This site on ribosomal-protein-alanine acetyltransferase, from Fastidiosibacteraceae, posed a problem of mixed chemistry. Aromatic and aliphatic side chains lay among acidic and basic ones, so a binder had to cover oily surface without stranding charges.

The target sequence: MQYQILPLGENHLPQMMDIEREVFEYPWSASQMKDSILSAHTETWGLFDLNHQLIAFAVISVIFDEAEILNFSVAKSYQHQGFGQKLLAYLMNHLSYKQIEKLFLEVRITNIPAISIYRKYGFEEISIRKNYYRVGDKHEDALVLQATLQIQHSTHYF

The starting design, an 82-residue minibinder: SEEEFYERVWKFLERIDDPEMQEILEKLKKSTDPEEKEFLLMRLIFGLLSSEPPDADDIRQFKLEKFQFIYKLVDLIEEIRE

Structure prediction before any mutation:
Amino acid sequence: MQYQILPLGENHLPQMMDIEREVFEYPWSASQMKDSILSAHTETWGLFDLNHQLIAFAVISVIFDEAEILNFSVAKSYQHQGFGQKLLAYLMNHLSYKQIEKLFLEVRITNIPAISIYRKYGFEEISIRKNYYRVGDKHEDALVLQATLQIQHSTHYF
Amino acid sequence: SEEEFYERVWKFLERIDDPEMQEILEKLKKSTDPEEKEFLLMRLIFGLLSSEPPDADDIRQFKLEKFQFIYKLVDLIEEIRE
């Protein structure tokens, strides 16, 4: 299926909130999502189908030469079809041209498919956070993963 | 205001029981030296980046909140460098 990856703006807030409420038991508020879209210290990227329907999005914090994925969501009907991997690959390549040296994320320790994908893209475990994710009445541990990005330089940019 | 922002940061640091960073914040509030202020702001930023929630119940909310403080601290550094 063809797709397009674009930066998100305030006009995409309704579609982002539809995915957020669908995917997370404790979703961000619309106000929190809007603030993230508008912040000068974040980048917000969406993957769209050819009908301009939002399939997946990410909110990334950029502080100095480090970035952290604050939110990474794929609409339920599009999960397990490689769209998350496509968005991740795009973002890591994009960040490598912005002099970002490290990318961090957290993932539930039981999410083996996601961990496998992250390791494929060069993420390594740097710590475990006990009882980090709430799941109903229980908690799950999280892995903190870090990728060291290959900073891209081109003589064509001089 | 900057004073109102520091009061909110103070309360956040108290909530996560981080007296070392509270001490750094107090030094920052008293500082008049731009180089010292930048150094102390950097220490606060890295302290917040490494901070952990007191409990895991609102992890996604905790991260969102701490990064909002970090963003403003970065803005203050940029104002000093201006």

All structures and effects described here were computed, with nothing measured in the laboratory.

## Trial 1: E52S + Q61R

The binder's Glu52 formed a salt bridge with target Arg129, and its Gln61 hydrogen-bonded to target Gln32. Compared with the starting design, E52S + Q61R was predicted to preserve affinity. Ser52 hydrogen-bonded to Arg129, while Arg61 only grazed Gln32. A new bridge from binder Asp57 to target Arg134 may have offset the losses. The start remained the running best.

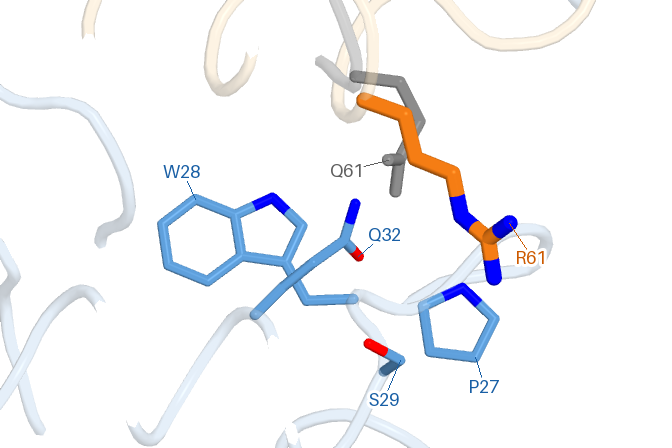
Q61R near target Trp28 and Gln32, with the old side chain gray, the new one orange and target residues blue. Each close-up shows one of several predicted models, with close polar atoms joined by dashes; the text follows the consensus of the predictions, so the two can differ.

## Trial 2: R60Y + Y71E

Binder Arg60 engaged the target's Glu20, Phe24 and Tyr26 backbone. Binder Tyr71 lay against target His41, Thr42, Ser61 and Ile63. With R60Y + Y71E, the modelled binder appeared to bind far less tightly. Tyr60 met target Phe24 and Trp28 but could not replace the Glu20 salt bridge. Glu71 reached target Ser39 and His41, abandoning the rest of its patch. Either loss could have been costly.

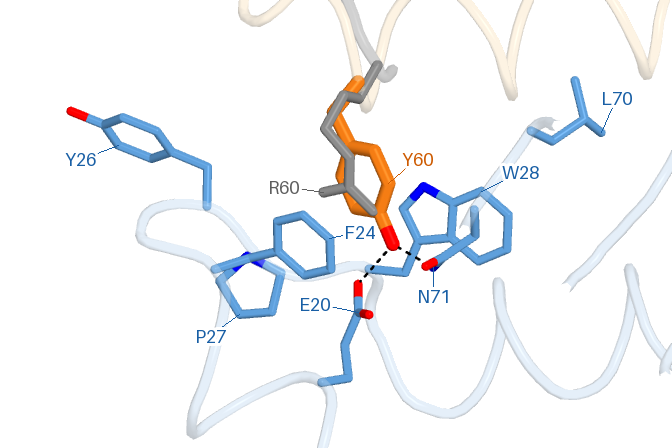
R60Y beside target Glu20, Phe24, Tyr26 and Trp28.

## Trial 3: K63V + I70V

Binder Lys63 paired with target Glu68 and touched Leu70 and Glu106, while binder Ile70 rested on target Ile63. With K63V + I70V, the predicted binder ranked far below the running best. No reliable pose emerged, so the cause was uncertain, although valine could not have supplied lysine's reach or charge.

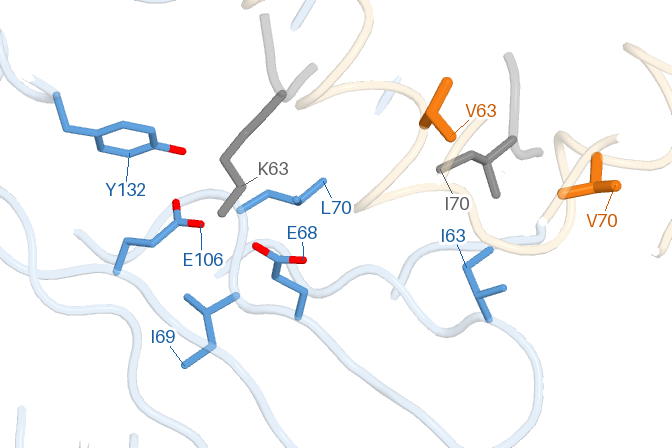
K63V + I70V laid onto the earlier design's pose, near target Ile63, Glu68 and Glu106.

## Trial 4: R60K + Y71N

These swaps replaced the binder's arginine at target Glu20 and its tyrosine at target His41. The computed effect of R60K + Y71N was strongly detrimental. The model could not place this binder confidently. Keeping a positive charge at 60 was apparently insufficient, at least with the ring at 71 gone.

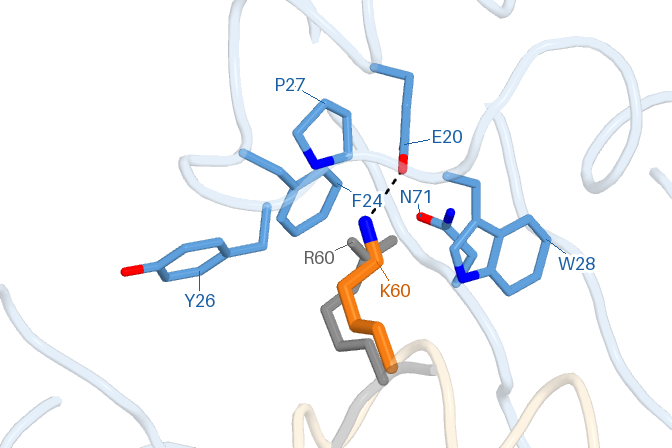
R60K near target Glu20, Phe24 and Tyr26.

## Trial 5: K63R + Y71K

Binder Lys63 bridged to target Glu68, and binder Tyr71 hydrogen-bonded to target Ser61. It seemed that K63R + Y71K left predicted affinity lower. Arg63 bridged to target Glu106 instead, and Lys71 retained only target His41. A flexible chain probably substituted poorly for a ring at 71, though the shifted bridge may also have mattered.

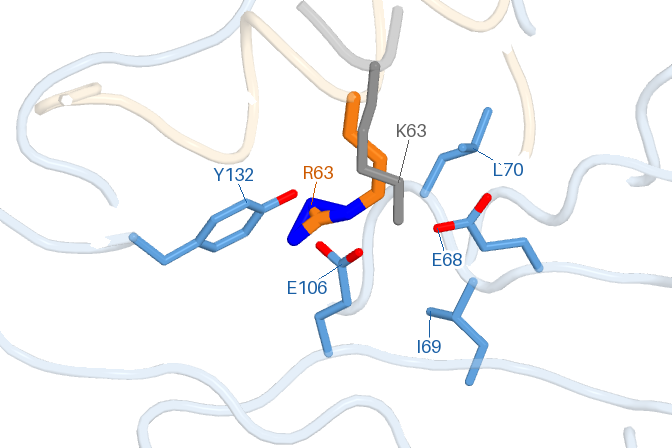
K63R among target Glu68, Leu70 and Glu106.

## Trial 6: P53M + L64M

Binder Pro53 touched target Tyr132, and binder Leu64 sat against target Trp28 and Gln32. P53M + L64M was predicted to preserve affinity, and the running best stood. Met53 found no lasting partner, while Met64 kept both of leucine's. The proline contact therefore looked dispensable, and methionine an adequate hydrophobic replacement at 64.

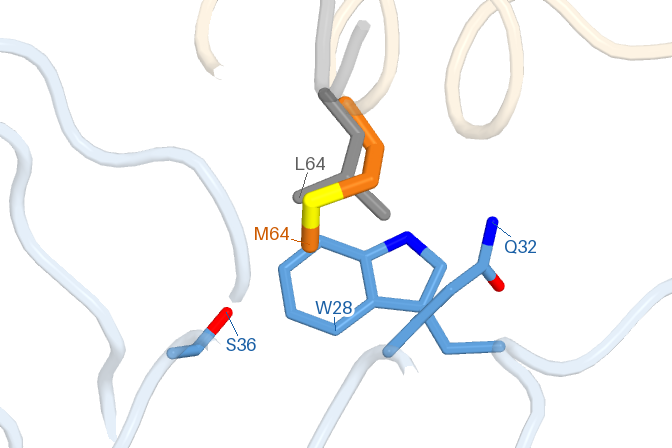
L64M beside target Trp28 and Gln32.

## Trial 7: A56Q + Y71L + D75H

Binder Ala56 skimmed target Asn131, Tyr132 and Arg134, while binder Tyr71 and Asp75 both engaged target His41. With A56Q + Y71L + D75H, binding appeared much weaker in the model. Gln56 gained a backbone hydrogen bond to target Asn131 and touched His139. However, Leu71 kept only His41, which His75 scarcely reached. Lost hydrogen bonds and packing at 71 and 75 probably outweighed the gain.

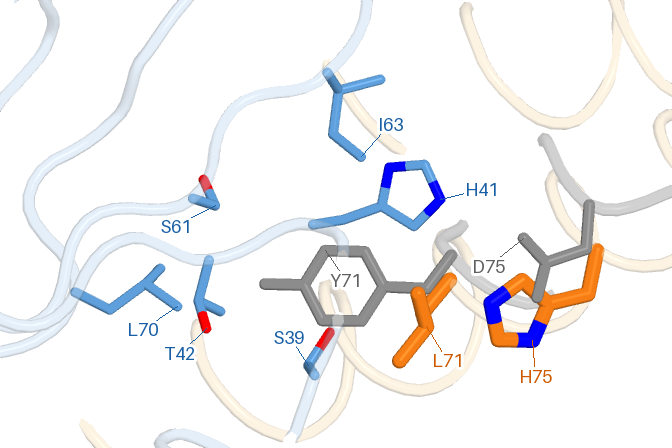
Y71L + D75H near target His41, Thr42, Ser61 and Ile63.

## Trial 8: E52K + K63A

Binder Glu52 and Lys63 formed salt bridges with target Arg129 and Glu68, respectively. With E52K + K63A, the design was expected to rank below the running best. Lys52 lay on target Tyr132, and Ala63 merely brushed target Leu70. Losing both bridges was the likely cause.

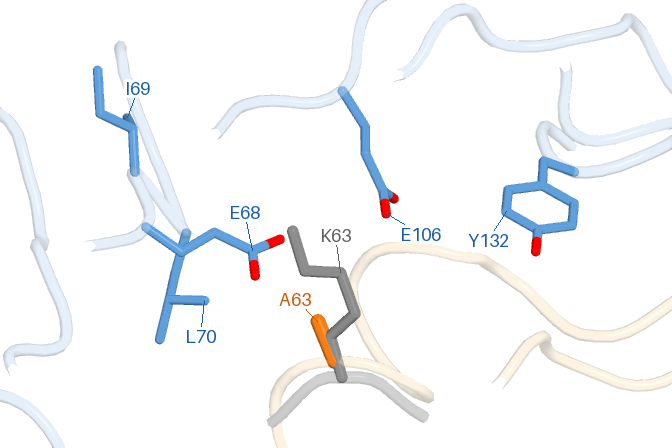
K63A near target Glu68, Leu70 and Glu106.

## Trial 9: E52K + V74G

Binder Glu52 paired with target Arg129, and binder Val74 covered target His41 and Ile63. The predicted effect of E52K + V74G was severely detrimental. Lys52 hardly met Arg129, whose charge it now shared, and Gly74 held no stable contact. Glycine may also have loosened the binder's fourth helix.

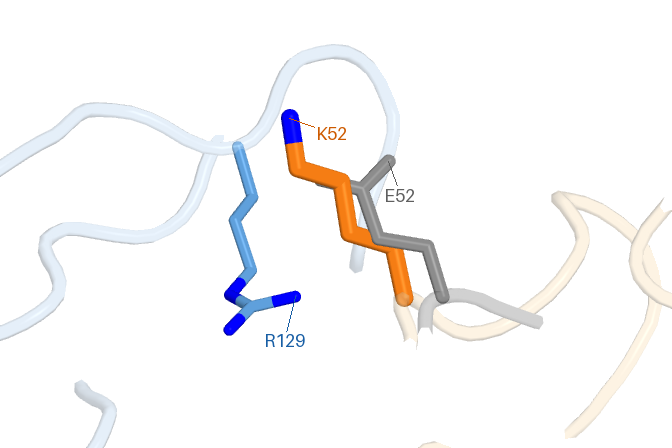
E52K beside target Arg129.

## Trial 10: F46L + I59R + K63L

The binder's Phe46 touched target Phe64, its Ile59 touched target Tyr132, and its Lys63 bridged to target Glu68. It seemed that F46L + I59R + K63L left computed affinity lower. Leu46 lost contact, Arg59 lay on target Tyr132 and Tyr133, and Leu63 kept only target Leu70. Hydrophobic packing at 63 probably could not replace lysine's charge pairing.

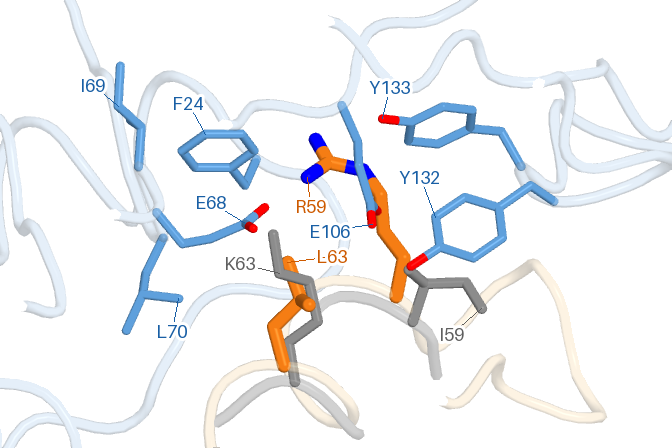
K63L + I59R near target Glu68, Leu70, Tyr132 and Tyr133.

## Trial 11: D58M + F67H

Binder Asp58 had no regular partner, while binder Phe67 nestled against target Ser61, Ile63, Glu68 and Leu70. D58M + F67H was predicted to enhance affinity and became the running best. His67 still packed against Ser61 and Leu70 but also hydrogen-bonded to Glu68, suggesting that a polar ring suited this partly charged patch. Met58 made no consistent contact, though an indirect contribution remained possible.

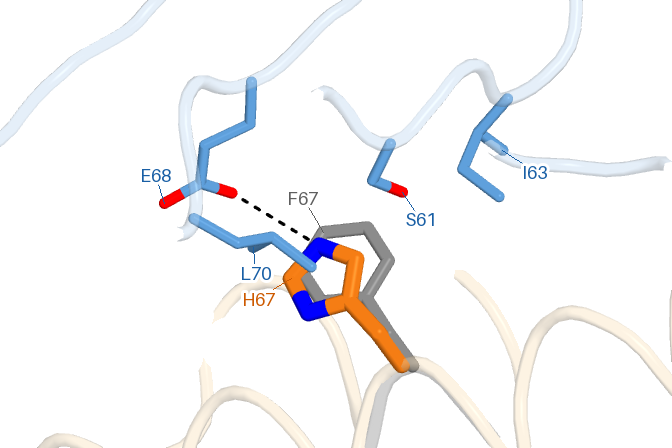
F67H among target Ser61, Ile63, Glu68 and Leu70.

## Trial 12: A56L + H67L

In the new running best, binder Ala56 touched target Arg134, and binder His67 engaged target Ser61, Glu68 and Leu70. With A56L + H67L, the modelled binder appeared to bind less tightly. Leu56 met target His139 instead, and Leu67 retained only Leu70. The missing Glu68 hydrogen bond and reduced packing offered a plausible explanation.

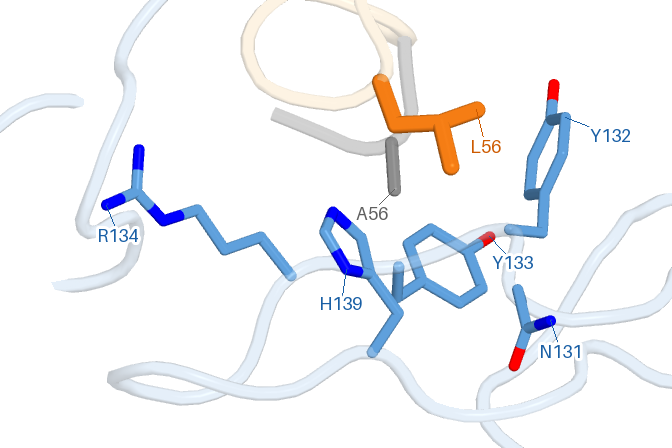
A56L near target Arg134 and His139.

## Trial 13: F46Y + S50D + L64F

Binder Phe46 no longer held a partner, binder Ser50 grazed target Arg129, and binder Leu64 contacted target Trp28 and Gln32. With F46Y + S50D + L64F, the predicted binder ranked above the running best and replaced it. Tyr46 skimmed target Phe64 and Glu66, and Asp50 made a backbone hydrogen bond with Arg129. Binder Phe64 kept leucine's partners, perhaps covering Trp28 more fully. No swap could be credited alone.

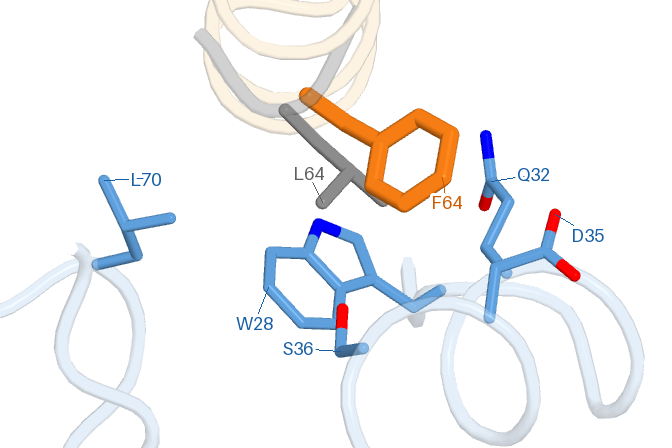
L64F beside target Trp28 and Gln32.

## Trial 14: L49K + I59P + Y71H

Binder Leu49 made a backbone hydrogen bond with target Arg129, and binder Ile59 touched target Tyr132 and Tyr133. Binder Tyr71 covered target His41, Thr42, Ser61 and Ile63. The computed effect of L49K + I59P + Y71H was favorable, and all three were carried forward.

Lys49 kept the backbone bond, lay on target Ile63 and added a salt bridge to target Glu66. Pro59 retained both tyrosines. His71 packed against His41 and hydrogen-bonded to Ser61, a combination that none of the earlier replacements had shown. The new bridge and the retained polar ring may both have helped.

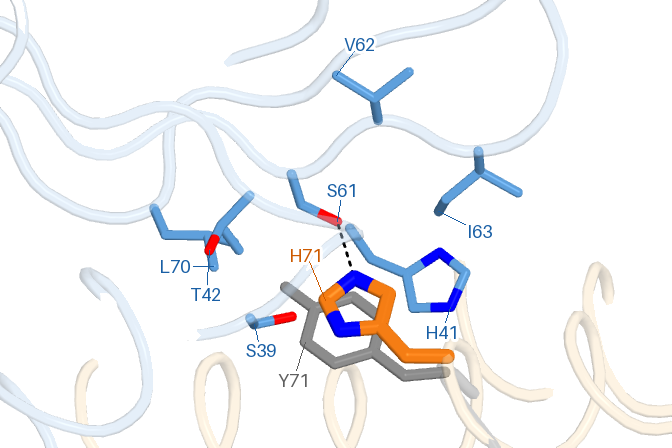
Y71H near target His41 and Ser61.

## Trial 15: K49W + E52Y + H67R

The binder's Lys49 and Glu52 bridged to target Glu66 and Arg129, while its His67 hydrogen-bonded to target Ser61 and Glu68. It seemed that K49W + E52Y + H67R left predicted affinity far lower. Trp49 reached target Glu68, Phe104 and Val144, and Tyr52 touched target Arg129 and Lys130. Arg67 kept only target Leu70. The added aromatic packing apparently could not repay the lost bridges and histidine's hydrogen bonds.

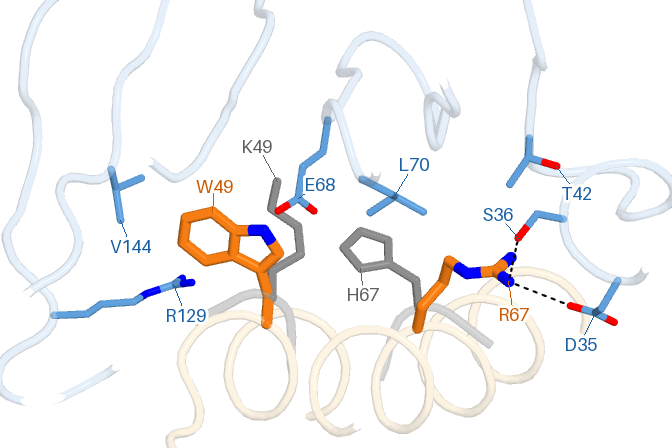
H67R + K49W near target Glu68, Leu70, Arg129 and Val144.

## Trial 16: D57T + F64V + I70E

The binder's Asp57 bridged to target Arg134, its Phe64 lay on target Trp28 and Gln32, and its Ile70 met target Ile63. D57T + F64V + I70E was predicted to reduce affinity sharply. Thr57 lost the bridge, and binder Lys49 also lost target Glu66. Val64 and Glu70 kept the old partners, but valine offered less surface and glutamate put a charge against hydrocarbon. Each could have contributed.

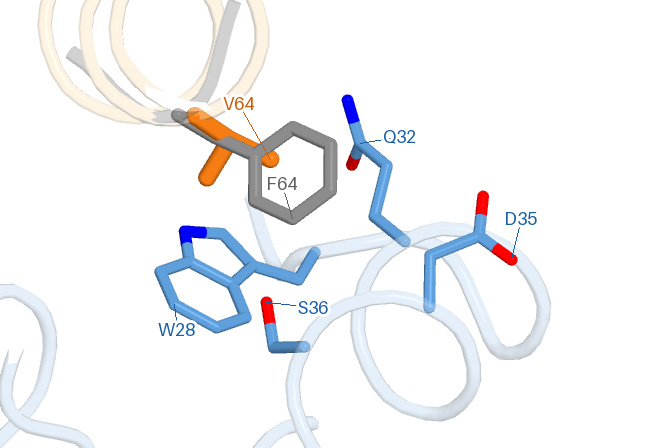
F64V beside target Trp28 and Gln32.

## The design and its target

The overall best came from trial 14 and carried F46Y + L49K + S50D + D58M + I59P + L64F + F67H + Y71H. It was predicted to bind far better than the start, with a confidently modelled interface.

Its sequence: SEEEFYERVWKFLERIDDPEMQEILEKLKKSTDPEEKEFLLMRLIYGLKDSEPPDADMPRQFKFEKHQFIHKLVDLIEEIRE

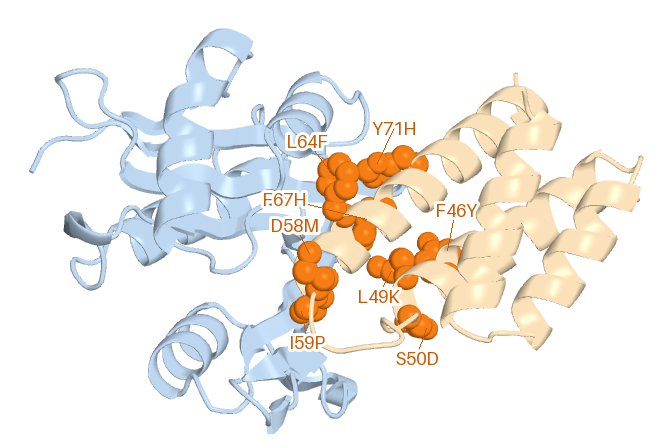
The whole final complex, with the target pale blue, the binder pale orange and side chains that differ from the start as orange spheres.

Since swaps always came in groups, preferences at single positions remained inferences. The predictions favored an interface centered on the binder's fourth helix, with Arg60 facing target Glu20 and Lys63 between target Glu68 and Glu106. They favored a large hydrophobic side chain at binder position 64 against target Trp28, and histidines at 67 and 71 that could both pack and hydrogen-bond near target Ser61. Binder positions 70 and 74 suited aliphatic side chains, facing the target's Ile63, His41 and Phe64.

Nearby, the favored design matched charges: binder Lys49 with target Glu66, binder Asp57 with target Arg134, and binder Glu52 with target Arg129, although serine was tolerated at 52. The predictions argued against replacing Arg60 or Lys63 even with another basic residue, removing the rings at 67 or 71, shrinking the side chains at 64, 70 or 74, and placing lysine at 52 opposite the target's arginine.